Reading a minibinder's interface with TusC

The starting design is a 78-residue minibinder modelled against the TusC homolog of Aliivibrio fischeri. Its third and fourth helices and nearby loops lie across a target helix and the neighbouring strands.

Target sequence: MNRLGFVFQSAPHSTSKGREGLDAILAASAYSEDIQIFFIGDGVLQLLKNQEPEKILSRDYISGFKMLELYDLEEIFVCQNAMGNRGIKEEYLLIDVDSISNKDINEKLSQCDQIMVF

Starting design: PPFTEEEVVAEGRAYLDAHPEKRERLLAALRASEPGVISAEAFRILAPAFMADPDGPDADRRQELLLEFADILLREVQ

The two are predicted to dock like this:
């Protein structure tokens, strides 16, 4: 069993890392059943529901994380403190997640065989 | 809280300079990994220095620093 950890810590509009990470997860899901996904720091902003005025490009990108639910990826974690420090409630997010402590995230990452950061 | 790449590299480098045996093991682990992948060994080598107090006021900043430094170093050795 090869456990894969995918960590998002970049803000959504400052880099292409959110899209790269999502693409990597969806590609990996074809070959692995043991995937854990983590959002820490500014990465929690990737999951916010989007009310784009234009709705040309950003809406399609943000909607991409809804694909995680369609692929039955259930181990999706967010850092409690990252959410709290930014005033973000779980009801603001596109998908259902588990809000866990920094300590729990580190324990889970220690058990991953491979970790990719975005 | 924002931090620059220069601040991240400086803190991580100082840690590794103080622990040369860990530096050697870390670099070996990063070179052996798949492109863009941080191995469990690399994470475990770095985590104690950055996560000494997981309940402390700096825990979130240190976790972000740990992962950012590991990612930067991975790109440098690959």
């Amino acid at each position: 069993m090869n456990r894969l950890g995918f960590v998002f810590q970049s803000a959504p509009h400052s880099t292409s890392k959110g899209r790269e990470g999502l693409d990597a997860i969806l590609a990996a899901s074809a070959y692995s059943e043991d995937i854990q996904i983590f959002f820490i720091g500014d990465g929690v902003l990737q999951l916010l529901k989007n009310q784009e005025p234009e709705k040309i490009l950003s809406r399609d990108y943000i909607s991409g994380f809804k694909m995680l639910e369609l692929y039955d990826l259930e181990e999706i974690f967010v850092c409690q403190n990252a959410m709290g420090n930014r005033g973000i409630k779980e009801e603001y997010l596109l998908i259902d997640v588990d809000s866990i402590s920094n300590k729990d995230i580190n324990e889970k990452l220690s058990q991953c065989d491979q970790i990719m950061v975005f | 809280p924002p931090f620059t790449e220069e601040e991240v590299v400086a803190e991580g480098r100082a840690y590794l300079d103080a622990h040369p045996e860990k530096r050697e093991r870390l670099l070996a682990a990063l070179r052996a990994s798949e492109p863009g992948v941080i191995s469990a060994e690399a994470f475990r080598i770095l985590a104690p220095a950055f996560m000494a107090d997981p309940d402390g006021p700096d825990a979130d900043r240190r976790q972000e620093l740990l992962l950012e430094f590991a990612d930067i170093l991975l790109r440098e050795v690959q």

Binder residues I38 and A40 form backbone hydrogen bonds with target I115 and D113, while binder F43 and L67 cover mostly nonpolar surface. Nothing here has been assayed: the structures and all effects on binding are model predictions. Each mutant is built on the best design so far, the working design, and compared with it.

The first mutant is Q63L, in the fourth helix, where glutamine touches target I40 and hydrogen-bonds to target N102 and N106. Computed binding stays about the same, so glutamine remains. Leucine loses those bonds but reaches target I105, perhaps an even trade of polar for nonpolar contact.

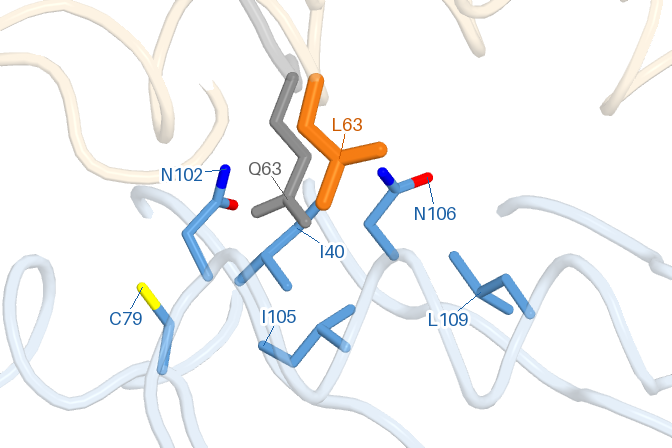
Q63L near target I40, N102, I105 and N106, with the old side chain gray, the new one orange and target residues blue. Here and below, any dashes link polar atoms that lie close in one sampled model; the text counts only contacts that most of the models share.

Q63I replaces the same hydrogen-bonding glutamine with isoleucine. This mutant ranks worse. Isoleucine meets target N102 and I105 but misses I40. Since leucine is tolerated, the likely problem is shape: isoleucine branches closer to the backbone.

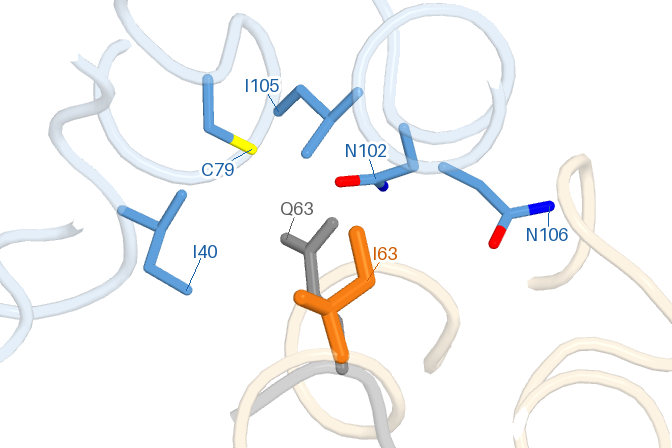
Q63I beside target I40, N102, I105 and N106.

I38V+A59T changes the loop residue lying against target I115 and a fourth-helix alanine that grazes target N102. The predicted effect is negative. Valine keeps both the backbone bond and the packing, and threonine settles against N102, so the contacts do not explain the decline.

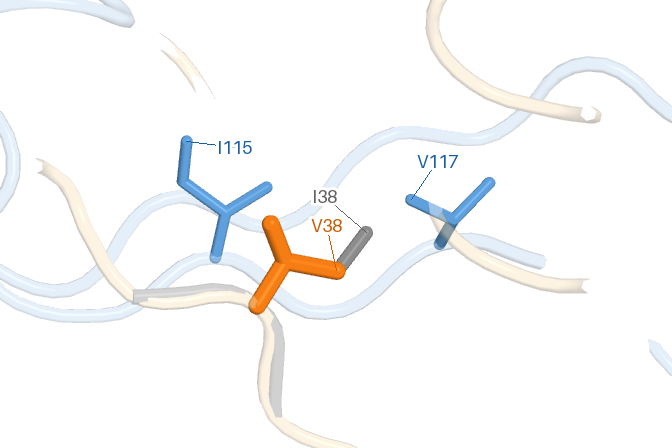
I38V beside target I115 and V117.

P48E+M51L alters a third-helix proline with no lasting target contact and a loop methionine resting on target N106. Computed binding goes up, and both swaps enter the working design. Leucine still meets N106, and glutamate makes no consistent contact. Elsewhere, binder D55 gains a salt bridge to target K103. Removing proline may steady the helix, but neither swap can be credited alone.

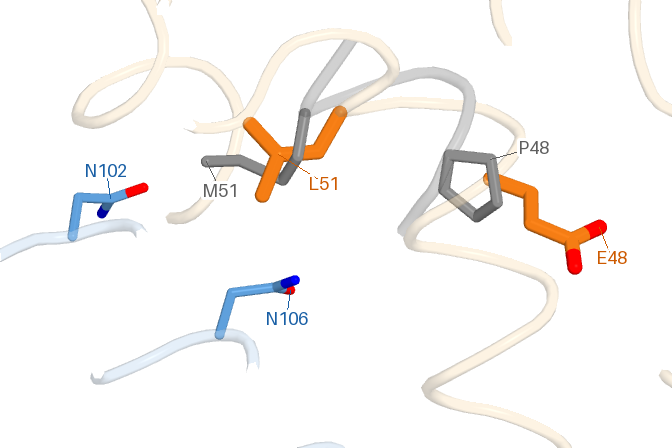
P48E+M51L with target N102 and N106.

F43V replaces the third-helix ring that spans target N106, L109, S110 and I115. The mutant is predicted to bind more weakly. Valine reaches only I115, and binder A40 loses its backbone bond to target D113. This patch probably needs a larger side chain to bridge the target's helix and strand.

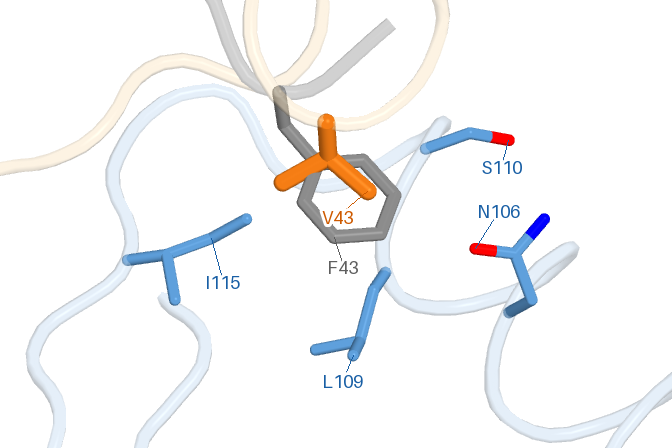
F43V among target N106, L109, S110 and I115.

One turn along, A47H changes an alanine that only brushes target N106. Computed binding goes down. Histidine lies against N106, but binder F43 and L51 both lose touch with that residue, and binder R44 loses its hydrogen bond to the backbone of target S110. The added ring may crowd its neighbours.

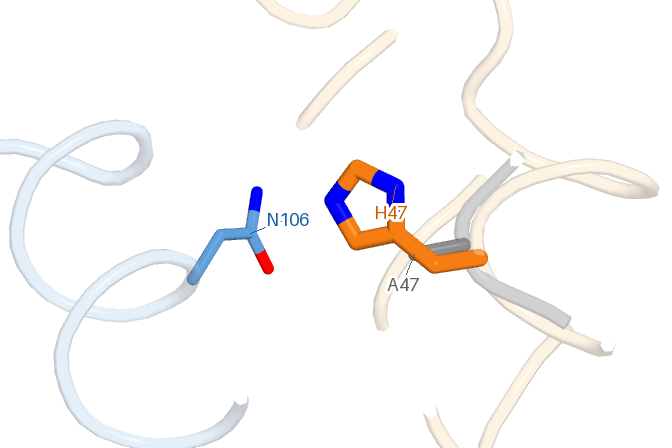
A47H next to target N106.

I38L+L67I changes the loop residue bonded to target I115 and a fourth-helix leucine touching target V117. The pair ranks worse. Binder L38 keeps the backbone bond, and I67 adds contact with target Q9 and I40, but binder A40 loses its bond to target D113. Altered branching may shift how the binder sits, though either swap could be responsible.

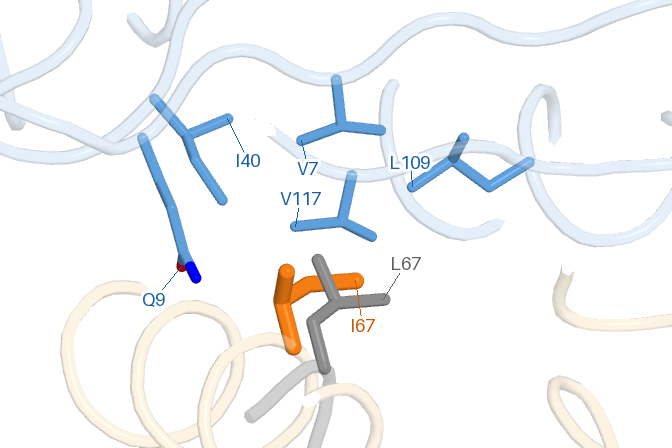
L67I among target V7, Q9, I40 and V117.

E68L replaces a fourth-helix glutamate at the fringe of target Q9. It is expected to be a weaker binder. Leucine makes just as little contact, while binder R44 loses its bond to target S110. A nonpolar side chain probably gains little at this polar edge.

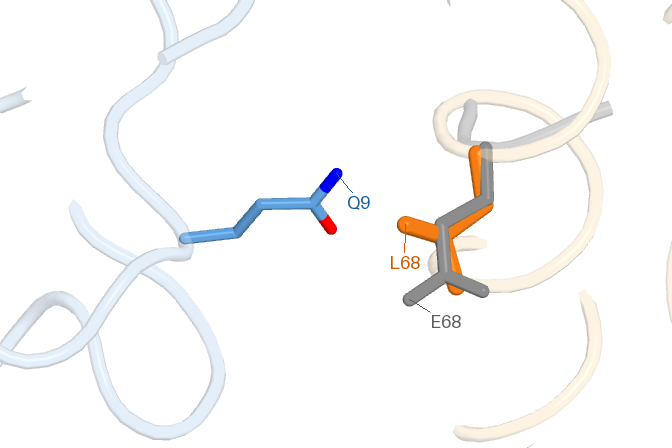
E68L near target Q9.

E64N changes another fourth-helix glutamate, which skims target Q9, I40 and G41. The predicted effect is neutral, and the working design stays as it is. Asparagine rests against target I40, while contacts gained and lost elsewhere may cancel out.

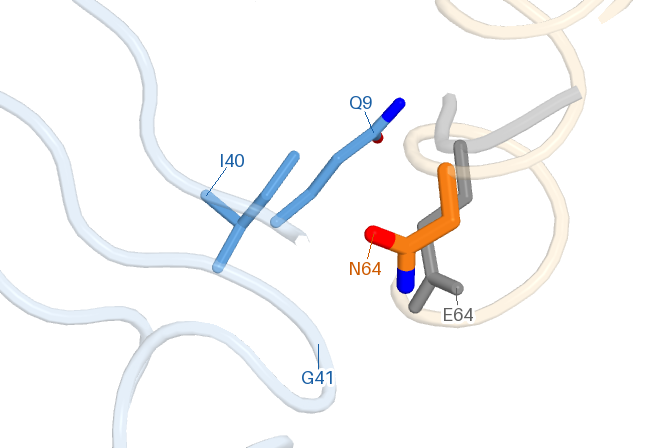
E64N beside target Q9, I40 and G41.

I38W+L51N changes two loop residues, the isoleucine bonded to target I115 and the leucine against target N106. This mutant ranks far worse. Tryptophan touches target I115 and V117, asparagine makes only glancing contact, and the backbone bond from binder A40 to target D113 disappears. A bulky ring straining the loop and lost packing at position 51 are both plausible causes.

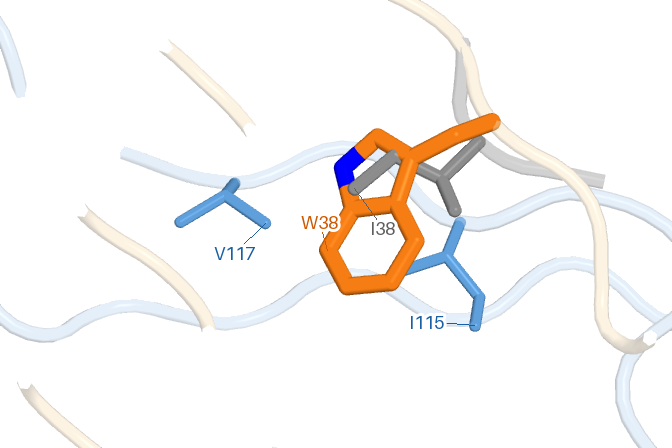
I38W beside target I115 and V117.

A40K changes the third-helix alanine whose backbone bonds to target D113. The mutant is predicted to bind more tightly and becomes the working design. Lysine keeps that bond, lies along target Q111, C112 and D113, and forms a salt bridge with D113. Its long stem and positive tip seem well matched to a loop bearing a negative charge.

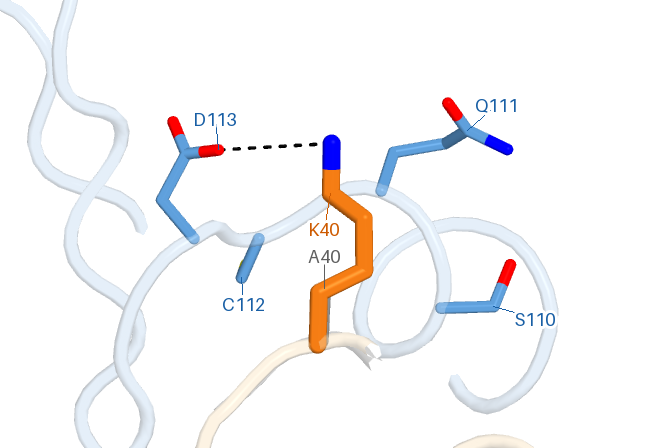
A40K along target S110, Q111, C112 and D113.

K40H exchanges that salt-bridging lysine for histidine. Computed binding goes down. Histidine keeps the backbone bond and adds a hydrogen bond to the backbone of target S110, but gives up the salt bridge and the packing along the loop. Being shorter and mostly uncharged, it probably cannot do lysine's job.

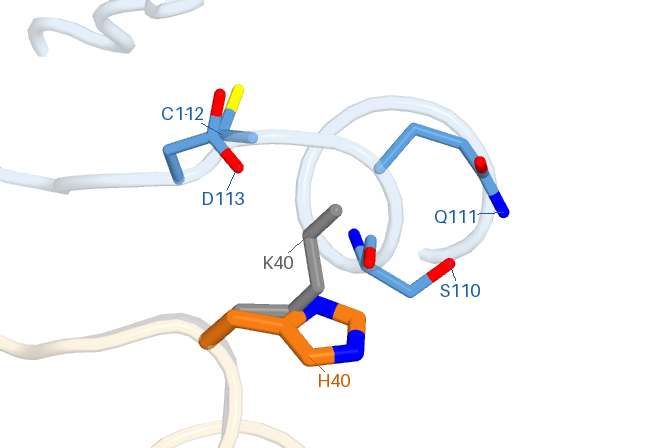
K40H along target S110, Q111, C112 and D113.

F43Y adds a hydroxyl to the ring covering target N106, L109, S110 and I115. The predicted effect is positive, and the swap joins the working design. Tyrosine keeps all those contacts and hydrogen-bonds to N106. It likely suits this mixed patch by offering a ring to the nonpolar residues and a polar tip to the asparagine.

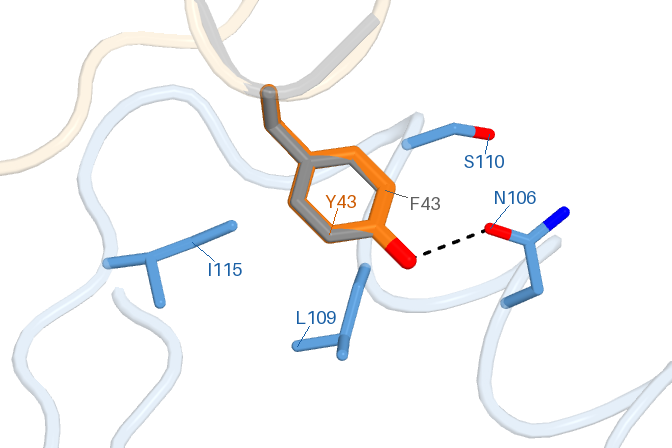
F43Y among target N106, L109, S110 and I115.

Q63L+L67H changes two fourth-helix residues: the glutamine, now only loosely in touch with the target, and the leucine against target V7 and V117. The mutant is expected to be a weaker binder. The new leucine meets target I40 and I105, and histidine stays against both valines. Q63L alone is neutral in the starting design, so suspicion falls on placing a polar ring on nonpolar surface, although the surrounding design has changed too.

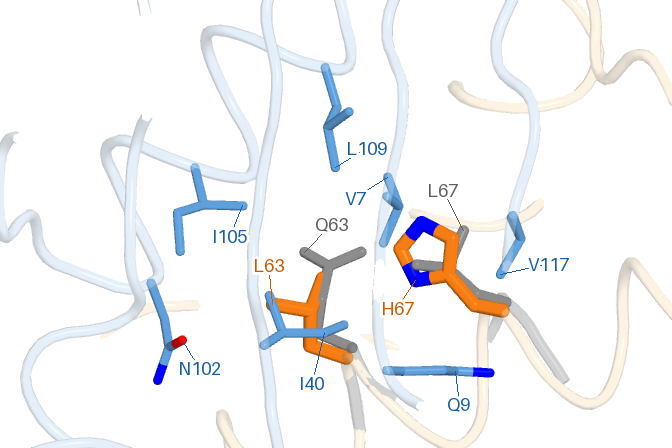
Q63L+L67H with target V7, I40, I105 and V117.

K40A removes the lysine that runs along target Q111, C112 and D113. The mutant ranks slightly worse, so lysine stays. Alanine retains only the backbone bond, which suggests that lysine's packing and charge add a modest benefit here.

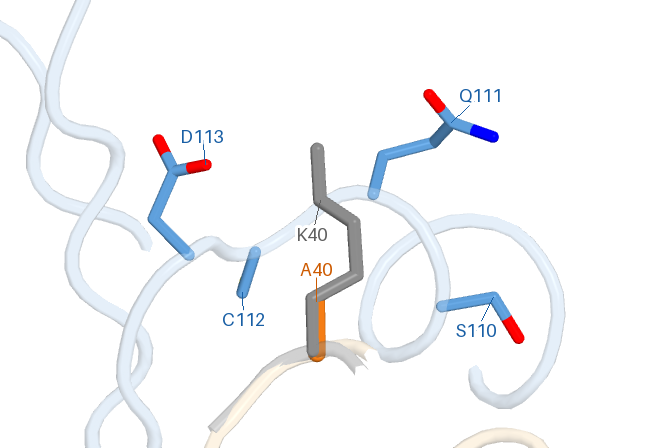
K40A along target S110, Q111, C112 and D113.

The best design overall carries A40K+F43Y+P48E+M51L. It ranks far better than the start, and its interface is predicted with confidence.

Final design: PPFTEEEVVAEGRAYLDAHPEKRERLLAALRASEPGVISKEAYRILAEAFLADPDGPDADRRQELLLEFADILLREVQ

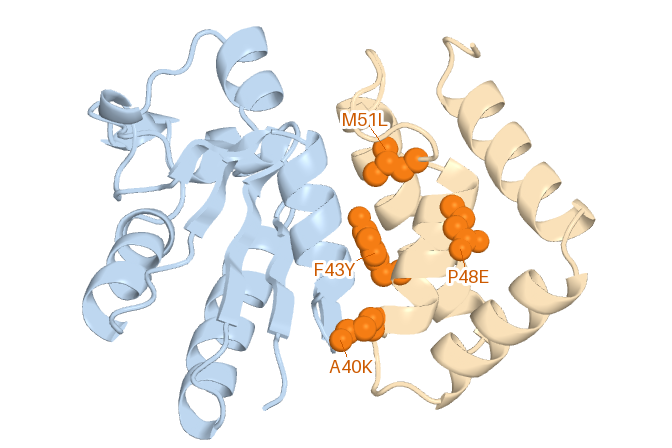
The final complex, with the target pale blue, the binder pale orange and the side chains that differ from the start as orange spheres.

Against this target, the predictions favor a binder whose backbone bonds to target I115 and D113 through positions 38 and 40. They prefer a long, positive lysine at binder position 40 and an aromatic ring at 43, ideally a tyrosine that can bond to target N106. Binder E48 and L51 are favored as a pair. Binder I38 and L67, the latter against target V7 and V117, seem worth keeping, though the evidence comes only from paired swaps. Around this core, binder R44 bonds to the backbone of target S110, and binder D55 pairs with target K103.

The binder appears to tolerate leucine at 63 and asparagine at 64. The predictions argue against shrinking position 43 to valine, dropping the charge at 40, adding histidine's bulk at 47, or placing isoleucine at 63 or leucine at 68.